# Interface mutations in a minibinder against an HPr-rel-A system PqqD family protein

The target is the HPr-rel-A system PqqD family protein from Rhodoferax koreense.

Target sequence: MSLWSRAGSGEHVYREWPDEDHAVVYDAASGSTHLVELLGMEVLQLLESSPRTPAEIAEVLAARFDEQDGPAIVEYIKTTLLQLQDAGLVVSKSL

Starting binder sequence: QSLSEKEINFTIIFNDPDLDEEEITEKLRRLVSRAALLAAEATGEPLDAEEAERLFEDGKVEPDFKKIKNGIKVNVKILLLKN

Modelled complex:
Amino acid sequence: MSLWSRAGSGEHVYREWPDEDHAVVYDAASGSTHLVELLGMEVLQLLESSPRTPAEIAEVLAARFDEQDGPAIVEYIKTTLLQLQDAGLVVSKSL
Amino acid sequence: QSLSEKEINFTIIFNDPDLDEEEITEKLRRLVSRAALLAAEATGEPLDAEEAERLFEDGKVEPDFKKIKNGIKVNVKILLLKN
């Protein structure tokens, strides 16, 4: 089980467009710009308020996953978190 | 050692490992323009929408593709040279 939180403490600026499947995240503290899938933006926004496990994130975002089973949703969230970690946007610790 | 050039750097990860190069390139065309405008606005650098839309066709975009376990990682460098 892993607890995920947002990396750093700087302000993030998000921009999305209705006709794109990626959003832009600008990290004011580092000056870096990232393109993330829309699910990744929603995951980041959830982590703005508190650290969460993949299961907790999947529970909040379950409505986006029409009729998919719980384990599959959690695995997709874990994949998204790993991508955000590779971009330097989130960190994890083992519980 | 550096000239009067400006760089905008970002990373894109596509969650579909089966995307081919043409599909990725099409996505890059739109996303690069939008990402460059936001980055320029955030840093106070001058870049207007017409300049941003021409970045790709003007040869100002340097994509580097790398296959990863669950998708494709693209590192993008945009070179904005002084007029």

All structures and binding outcomes described here are computed predictions, not measurements.

## The first helix and the target's acidic loop

The R34V/T43Y variant is predicted to grip the target more loosely than its parent, the starting design. In the binder's first helix, Arg34 lies against target Trp17 and Glu20 and forms salt bridges with Asp19 and Glu20, while binder Thr43 only grazes target Tyr26. The variant cannot be placed reliably on the target. Losing the positive charge beside an acidic loop is a plausible cause, although Tyr43 may contribute.

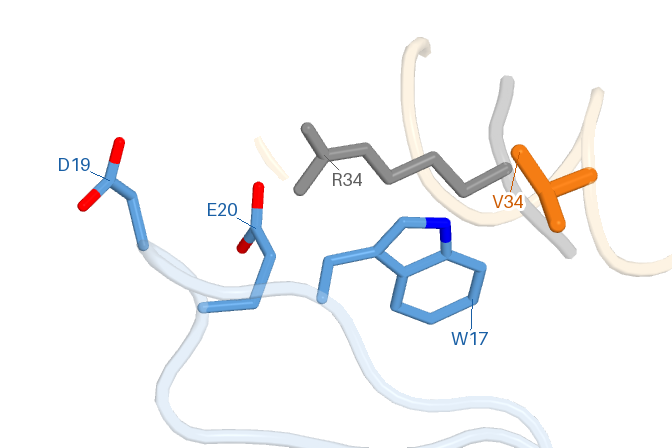
R34V beside target Trp17, Asp19 and Glu20, with the old side chain in gray, the new one in orange and target residues in blue. Dashes in these pictures mark polar contacts in a single prediction; the text counts only contacts that most of the models share.

The sequence containing R34L and A42S also binds more loosely in the prediction, and the parent is kept. Leucine cannot form the salt bridges of Arg34, and serine puts a hydroxyl where binder Ala42 rests on target Tyr26. The binding geometry is again uncertain. Removal of Arg34 is common to both variants, which suggests that it matters, though neither isolates it.

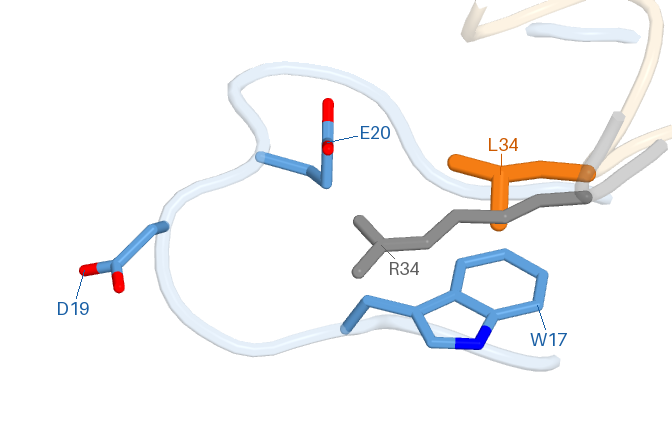
R34L with target Trp17, Asp19 and Glu20.

In the calculations, L31R appears to compromise binding. Binder Leu31 sits against target Glu20, His22 and Leu35, whereas the arginine variant yields no dependable complex. Despite the acidic residues nearby, this site probably needs a nonpolar side chain, since partly burying a charge is costly.

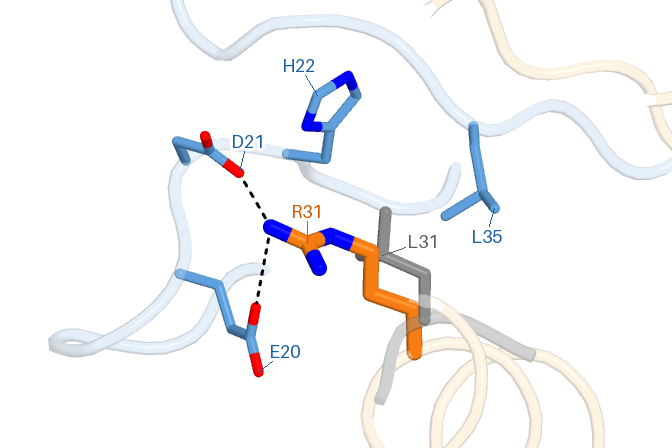
L31R among target Glu20, Asp21, His22 and Leu35.

L38V is a predicted gain for binding, and this variant becomes the parent. Binder Leu38 contacts target Arg15 and Val24; valine keeps both and adds Trp17. Further along the helix, binder Ala39 now meets target Thr33, and binder Thr43 settles against target Tyr26. The shorter side chain may let the helix sit closer to the target's strands.

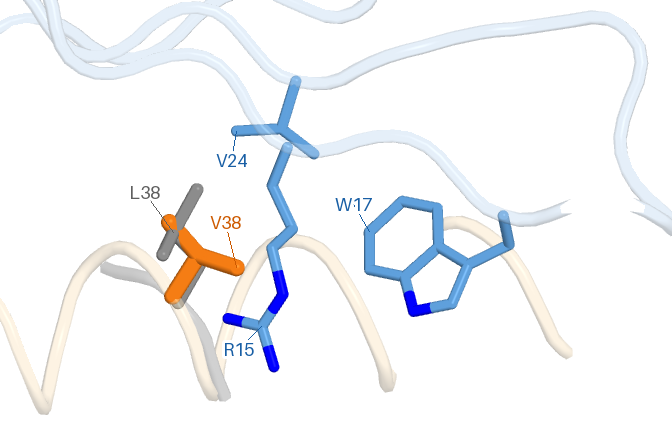
L38V with target Arg15, Trp17 and Val24.

With R30A, the design is expected to be a looser binder than its parent. Binder Arg30 forms a salt bridge with target Glu20, which alanine hardly reaches. As the only mutation present, it supports the inference that charge pairing with the acidic loop helps hold the helix in place.

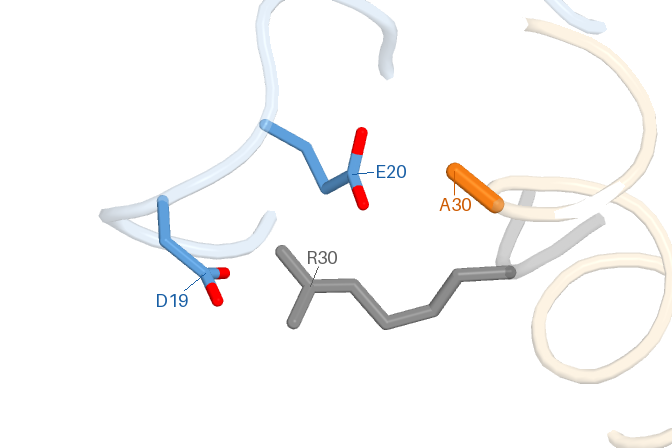
R30A near target Asp19 and Glu20.

## The helix face and the neighboring strand

For A39H with T43Q, the predicted verdict is better, and both are carried forward. Binder His39 preserves alanine's packing against target Thr33 and adds a hydrogen bond to it, while binder Gln43 replaces packing on target Tyr26 with a hydrogen bond. These longer polar side chains suit hydroxyl-bearing partners. Together they seem to outweigh the loss of three binder-to-target contacts: the Thr11–Thr33 backbone bond, the Glu41–Arg15 salt bridge and Asn70–Thr79 packing.

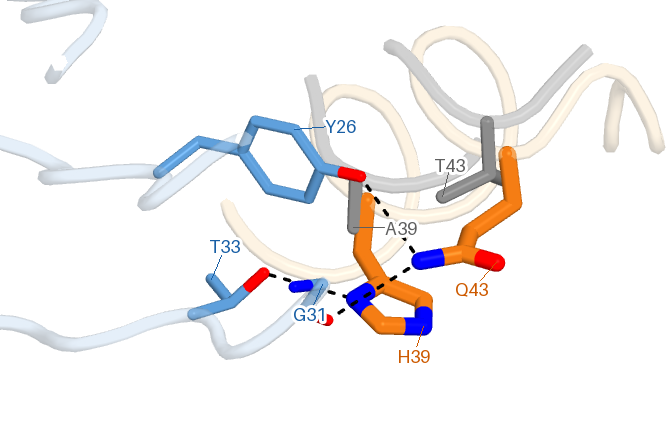
A39H and T43Q with target Tyr26, Gly31 and Thr33.

The T11F/K27H variant's modelled grip is looser than the parent's. In the binder's first strand, Thr11 only brushes target Leu35, whereas Phe11 makes a backbone hydrogen bond with it. In the helix, however, the shorter and largely neutral His27 gives up the salt bridge from Lys27 to target Asp21. That loss could explain the result, but the phenylalanine may carry its own cost.

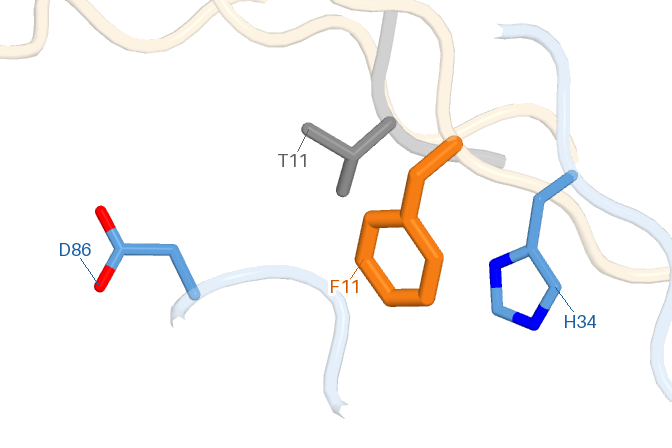
T11F near target His34 and Asp86.

The sequence containing K27Y and Q43F is predicted to bind far more loosely. Tyrosine lacks the charge that pairs binder Lys27 with target Asp21, and phenylalanine cannot reproduce the hydrogen bond from binder Gln43 to target Tyr26. Polar anchors at both ends of the helix's contact face are presumably lost, although no trustworthy binding mode emerges to confirm this.

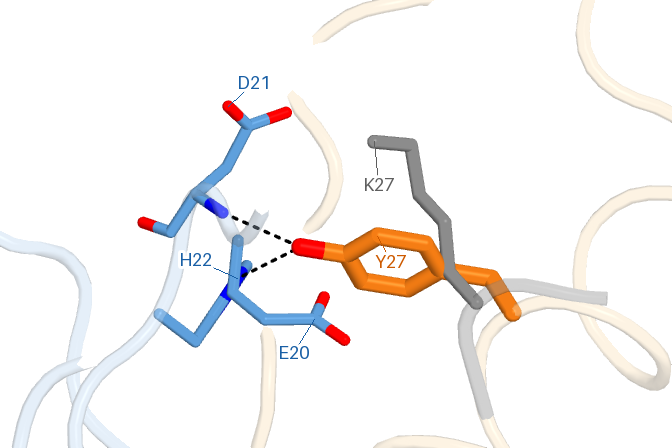
K27Y beside target Glu20, Asp21 and His22.

Computationally, H39E with A42P appears to compromise binding severely. The pair replaces the histidine bonded to target Thr33 and the alanine resting on target Tyr26, and the new contacts cannot be assigned with confidence. Proline lacks the amide hydrogen needed for helical hydrogen bonding and may distort this segment, though its effect is inseparable from that of the glutamate.

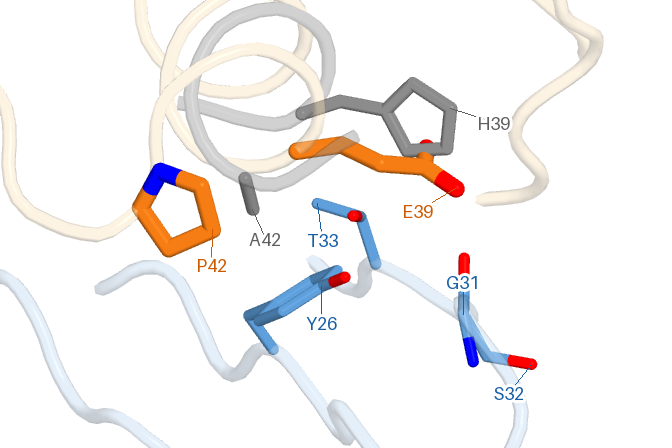
H39E and A42P with target Tyr26, Gly31, Ser32 and Thr33.

L31M with A35T makes little difference to predicted binding, so the parent stays. Binder Met31 keeps target Glu20 and Leu35 but exchanges His22 for Trp17, and binder Thr35 adds target Val24 to alanine's contact with Leu35. The binder's strand gains backbone bonds and its Gln43 packs against target Tyr26, while its Arg34 loses packing with target Glu20. These modest substitutions seem to rearrange contacts without a net benefit.

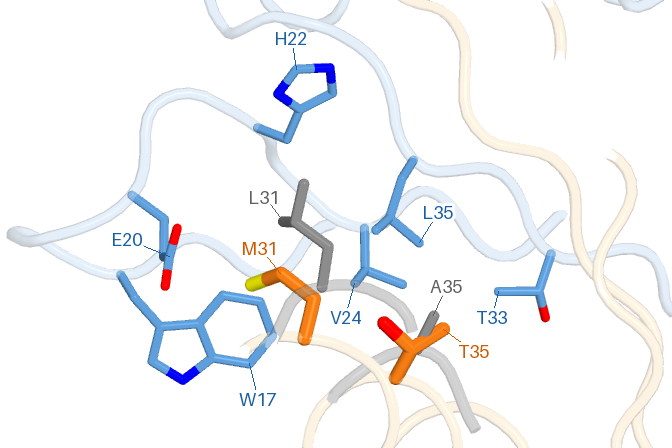
L31M and A35T among target Trp17, Glu20, His22, Val24, Thr33 and Leu35.

With I12V and A42Q, the design is a tighter predicted binder and becomes the parent. Val12 contacts target Leu35 as isoleucine does, while Gln42 keeps target Tyr26 and extends to Val13, beyond alanine's reach. Binder Thr11 and Ile13 gain backbone hydrogen bonds with target Thr33 and Leu35, respectively, and Thr11 also bonds to target His34. Wider helix coverage and better strand pairing may both help; neither mutation can be credited alone.

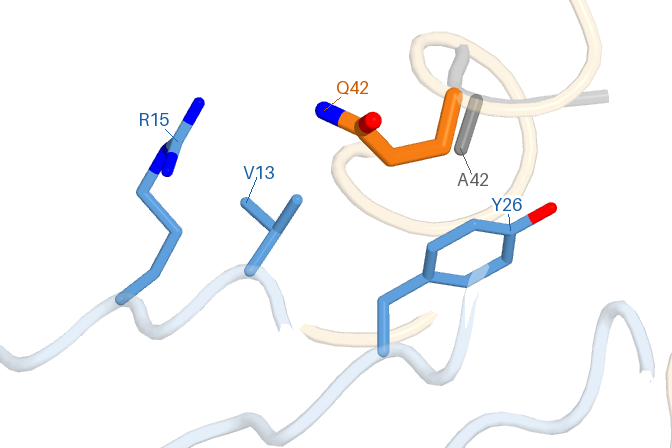
A42Q with target Val13, Arg15 and Tyr26.

For F10I, the computed verdict is better, and the mutation is retained. Both side chains lie against target Thr33 and Leu35. Binder Thr11 trades its hydrogen bond to target His34 for packing, and binder Asn15 loses a bond to target Tyr76. These contacts do not explain the gain, which may reflect the preference of β-branched isoleucine for a strand.

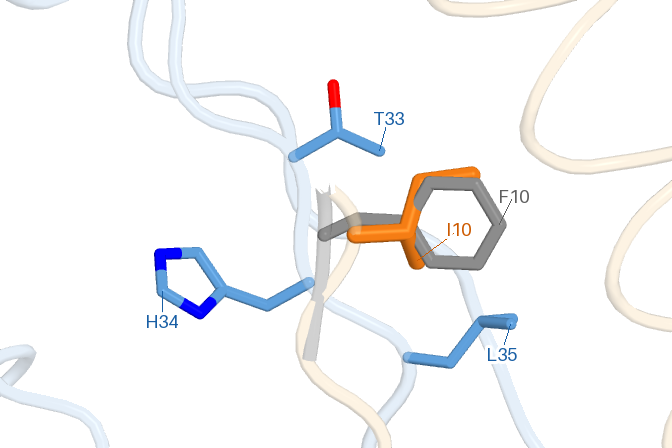
F10I against target Thr33, His34 and Leu35.

## Contacts across the target's strands

The V38P/Q43E variant's predicted grip is far looser than the parent's. Pro38 keeps target Val24 and touches Tyr26 but abandons Arg15 and Trp17. Glu43 loses the glutamine's bond to target Tyr26 and finds no lasting partner. Backbone bonds from binder Ile13 and Asn15 to target Leu35 and Glu37 also disappear. A proline-distorted helix could account for such distant effects, though the added charge may share responsibility.

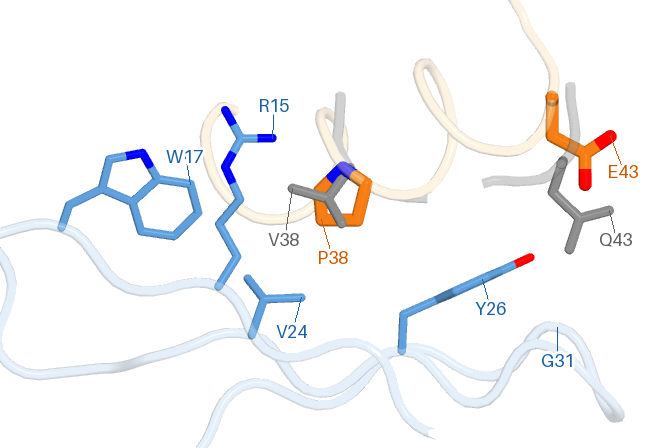
V38P and Q43E with target Arg15, Trp17, Val24, Tyr26 and Gly31.

The sequence containing I10F and V38E is modelled to bind more loosely. Phe10 still meets target Thr33 and Leu35, but binder Thr11 loses its backbone bond to target Thr33 and its packing on His34. Glu38 touches target Arg15 and Val24, loses Trp17 and forms no salt bridge. A carboxylate probably suits this site poorly, but reversing the favorable F10I mutation could itself explain the decline.

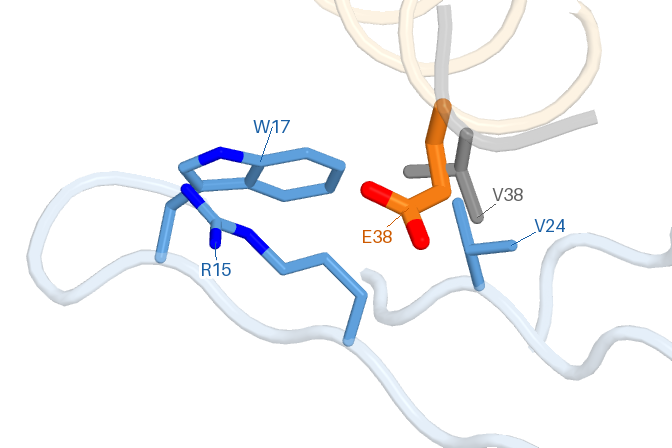
V38E with target Arg15, Trp17 and Val24.

In the prediction, I10H with T11F appears to weaken binding greatly. Binder position 10 shifts from target Thr33 and Leu35 to His34 and Leu35. Phe11 lies against target Asp86 and Ala87, without the backbone bonds that Thr11 makes to target Thr33 and Leu35. Binder Ile13 and Asn15 lose backbone bonds as well, suggesting that the two ring-bearing residues pull the strand out of its pairing.

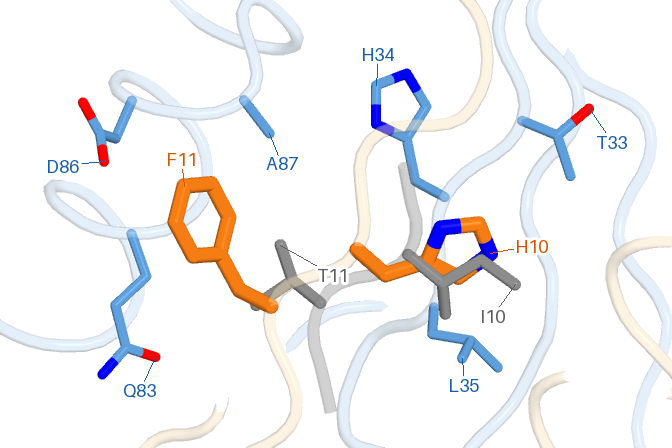
I10H and T11F, with the old binder superimposed on the new pose, near target Thr33, His34, Leu35, Gln83, Asp86 and Ala87.

E41I is a predicted loss for binding. In this parent, helix residue Glu41 only skims target Arg15, and isoleucine makes no persistent contact. Elsewhere, binder Arg30 gains packing with target Glu20 and binder Thr11 loses it with target His34. The contacts give little explanation, but glutamate may offer a longer-range attraction to the arginine that isoleucine cannot.

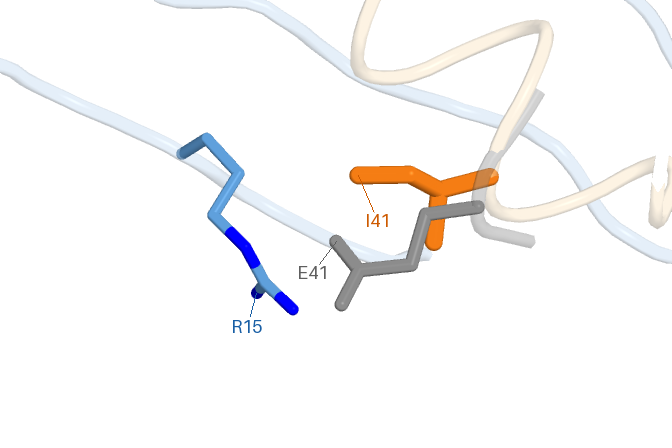
E41I near target Arg15.

With Q43L, the design is a looser computed binder than the parent. Leucine cannot make the glutamine's hydrogen bond to target Tyr26 and scarcely meets that residue. Binder Ile68 gains contact with target Gln83, while binder Thr11 loses target His34. This single mutation suggests that position 43 benefits from a polar partner for the tyrosine more than from hydrophobic bulk.

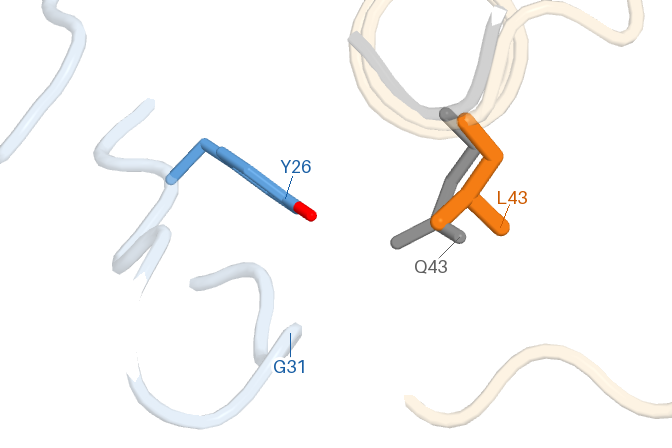
Q43L beside target Tyr26 and Gly31.

For Q42W, the predicted verdict is worse, and the parent is unchanged. Tryptophan contacts target Val13 and Tyr26 just as glutamine does, so the contacts leave the difference unexplained. The large, rigid indole may fit this surface less comfortably than a flexible side chain.

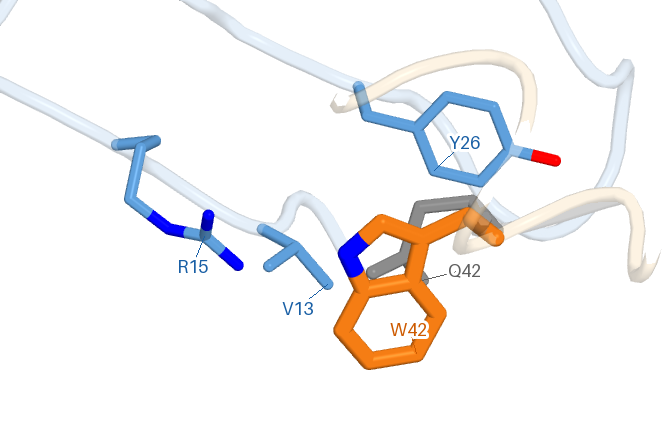
Q42W with target Val13, Arg15 and Tyr26.

## The strand and its adjoining loop

The I13L/N15S variant is predicted to grip more tightly, and both mutations are kept. Leu13 preserves isoleucine's backbone bonds to target His22 and Leu35 and its packing against Gln83 and Ala87. In the loop, Ser15 keeps both backbone and side-chain bonds to target Glu37, but gives up asparagine's bond to target Gln83 and its packing on both residues. No new contact explains the gain; a smaller loop residue or the reshaped side chain at position 13 may relieve strain.

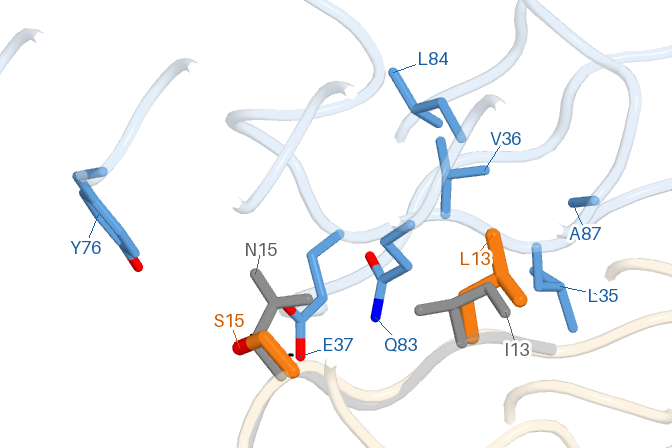
I13L and N15S with target Leu35, Val36, Glu37, Tyr76, Gln83, Leu84 and Ala87.

## The interface as a whole

The I13L/N15S variant is the best design overall, carrying F10I, I12V, I13L, N15S, L38V, A39H, A42Q and T43Q. It is predicted to bind far better than the starting design, and its interface is modelled with confidence.

Final binder sequence: QSLSEKEINITVLFSDPDLDEEEITEKLRRLVSRAALVHAEQQGEPLDAEEAERLFEDGKVEPDFKKIKNGIKVNVKILLLKN

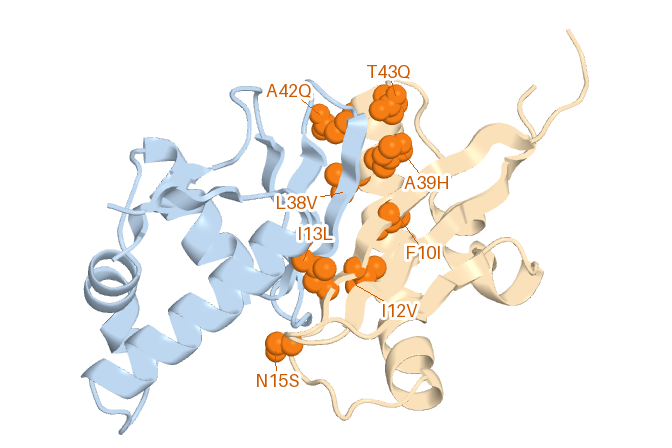
The final complex, with the target in pale blue, the binder in pale orange and side chains that differ from the start as orange spheres.

The predictions favor a binder that pairs a strand with the backbone of target Thr33 and Leu35 and lays a helix alongside it. On the strand, they favor aliphatic residues at positions 10, 12 and 13, threonine at 11 and, just beyond, a small hydrogen-bonding residue at 15 facing target Glu37.

On the helix, the preferred chemistry changes along its length. Positive side chains at binder positions 27, 30 and 34 match target Asp19, Glu20 and Asp21. Nonpolar residues at 31, 35 and 38 cover the region around target Val24 and Leu35, with valine preferred to leucine at 38. Further along, binder His39 and Gln43 hydrogen-bond to target Thr33 and Tyr26, binder Gln42 spans target Val13 and Tyr26, and binder Glu41 pairs with target Arg15 in the final model.

Single mutations argue against removing the charge at binder position 30 or 41, and against arginine at 31, tryptophan at 42, leucine at 43 and phenylalanine at 10. With less certainty, because the mutations come in pairs, the predictions also disfavor proline in the helix, loss of the positive charge at 27 or 34, glutamate at 38, 39 or 43, and aromatic side chains at 11 or 43.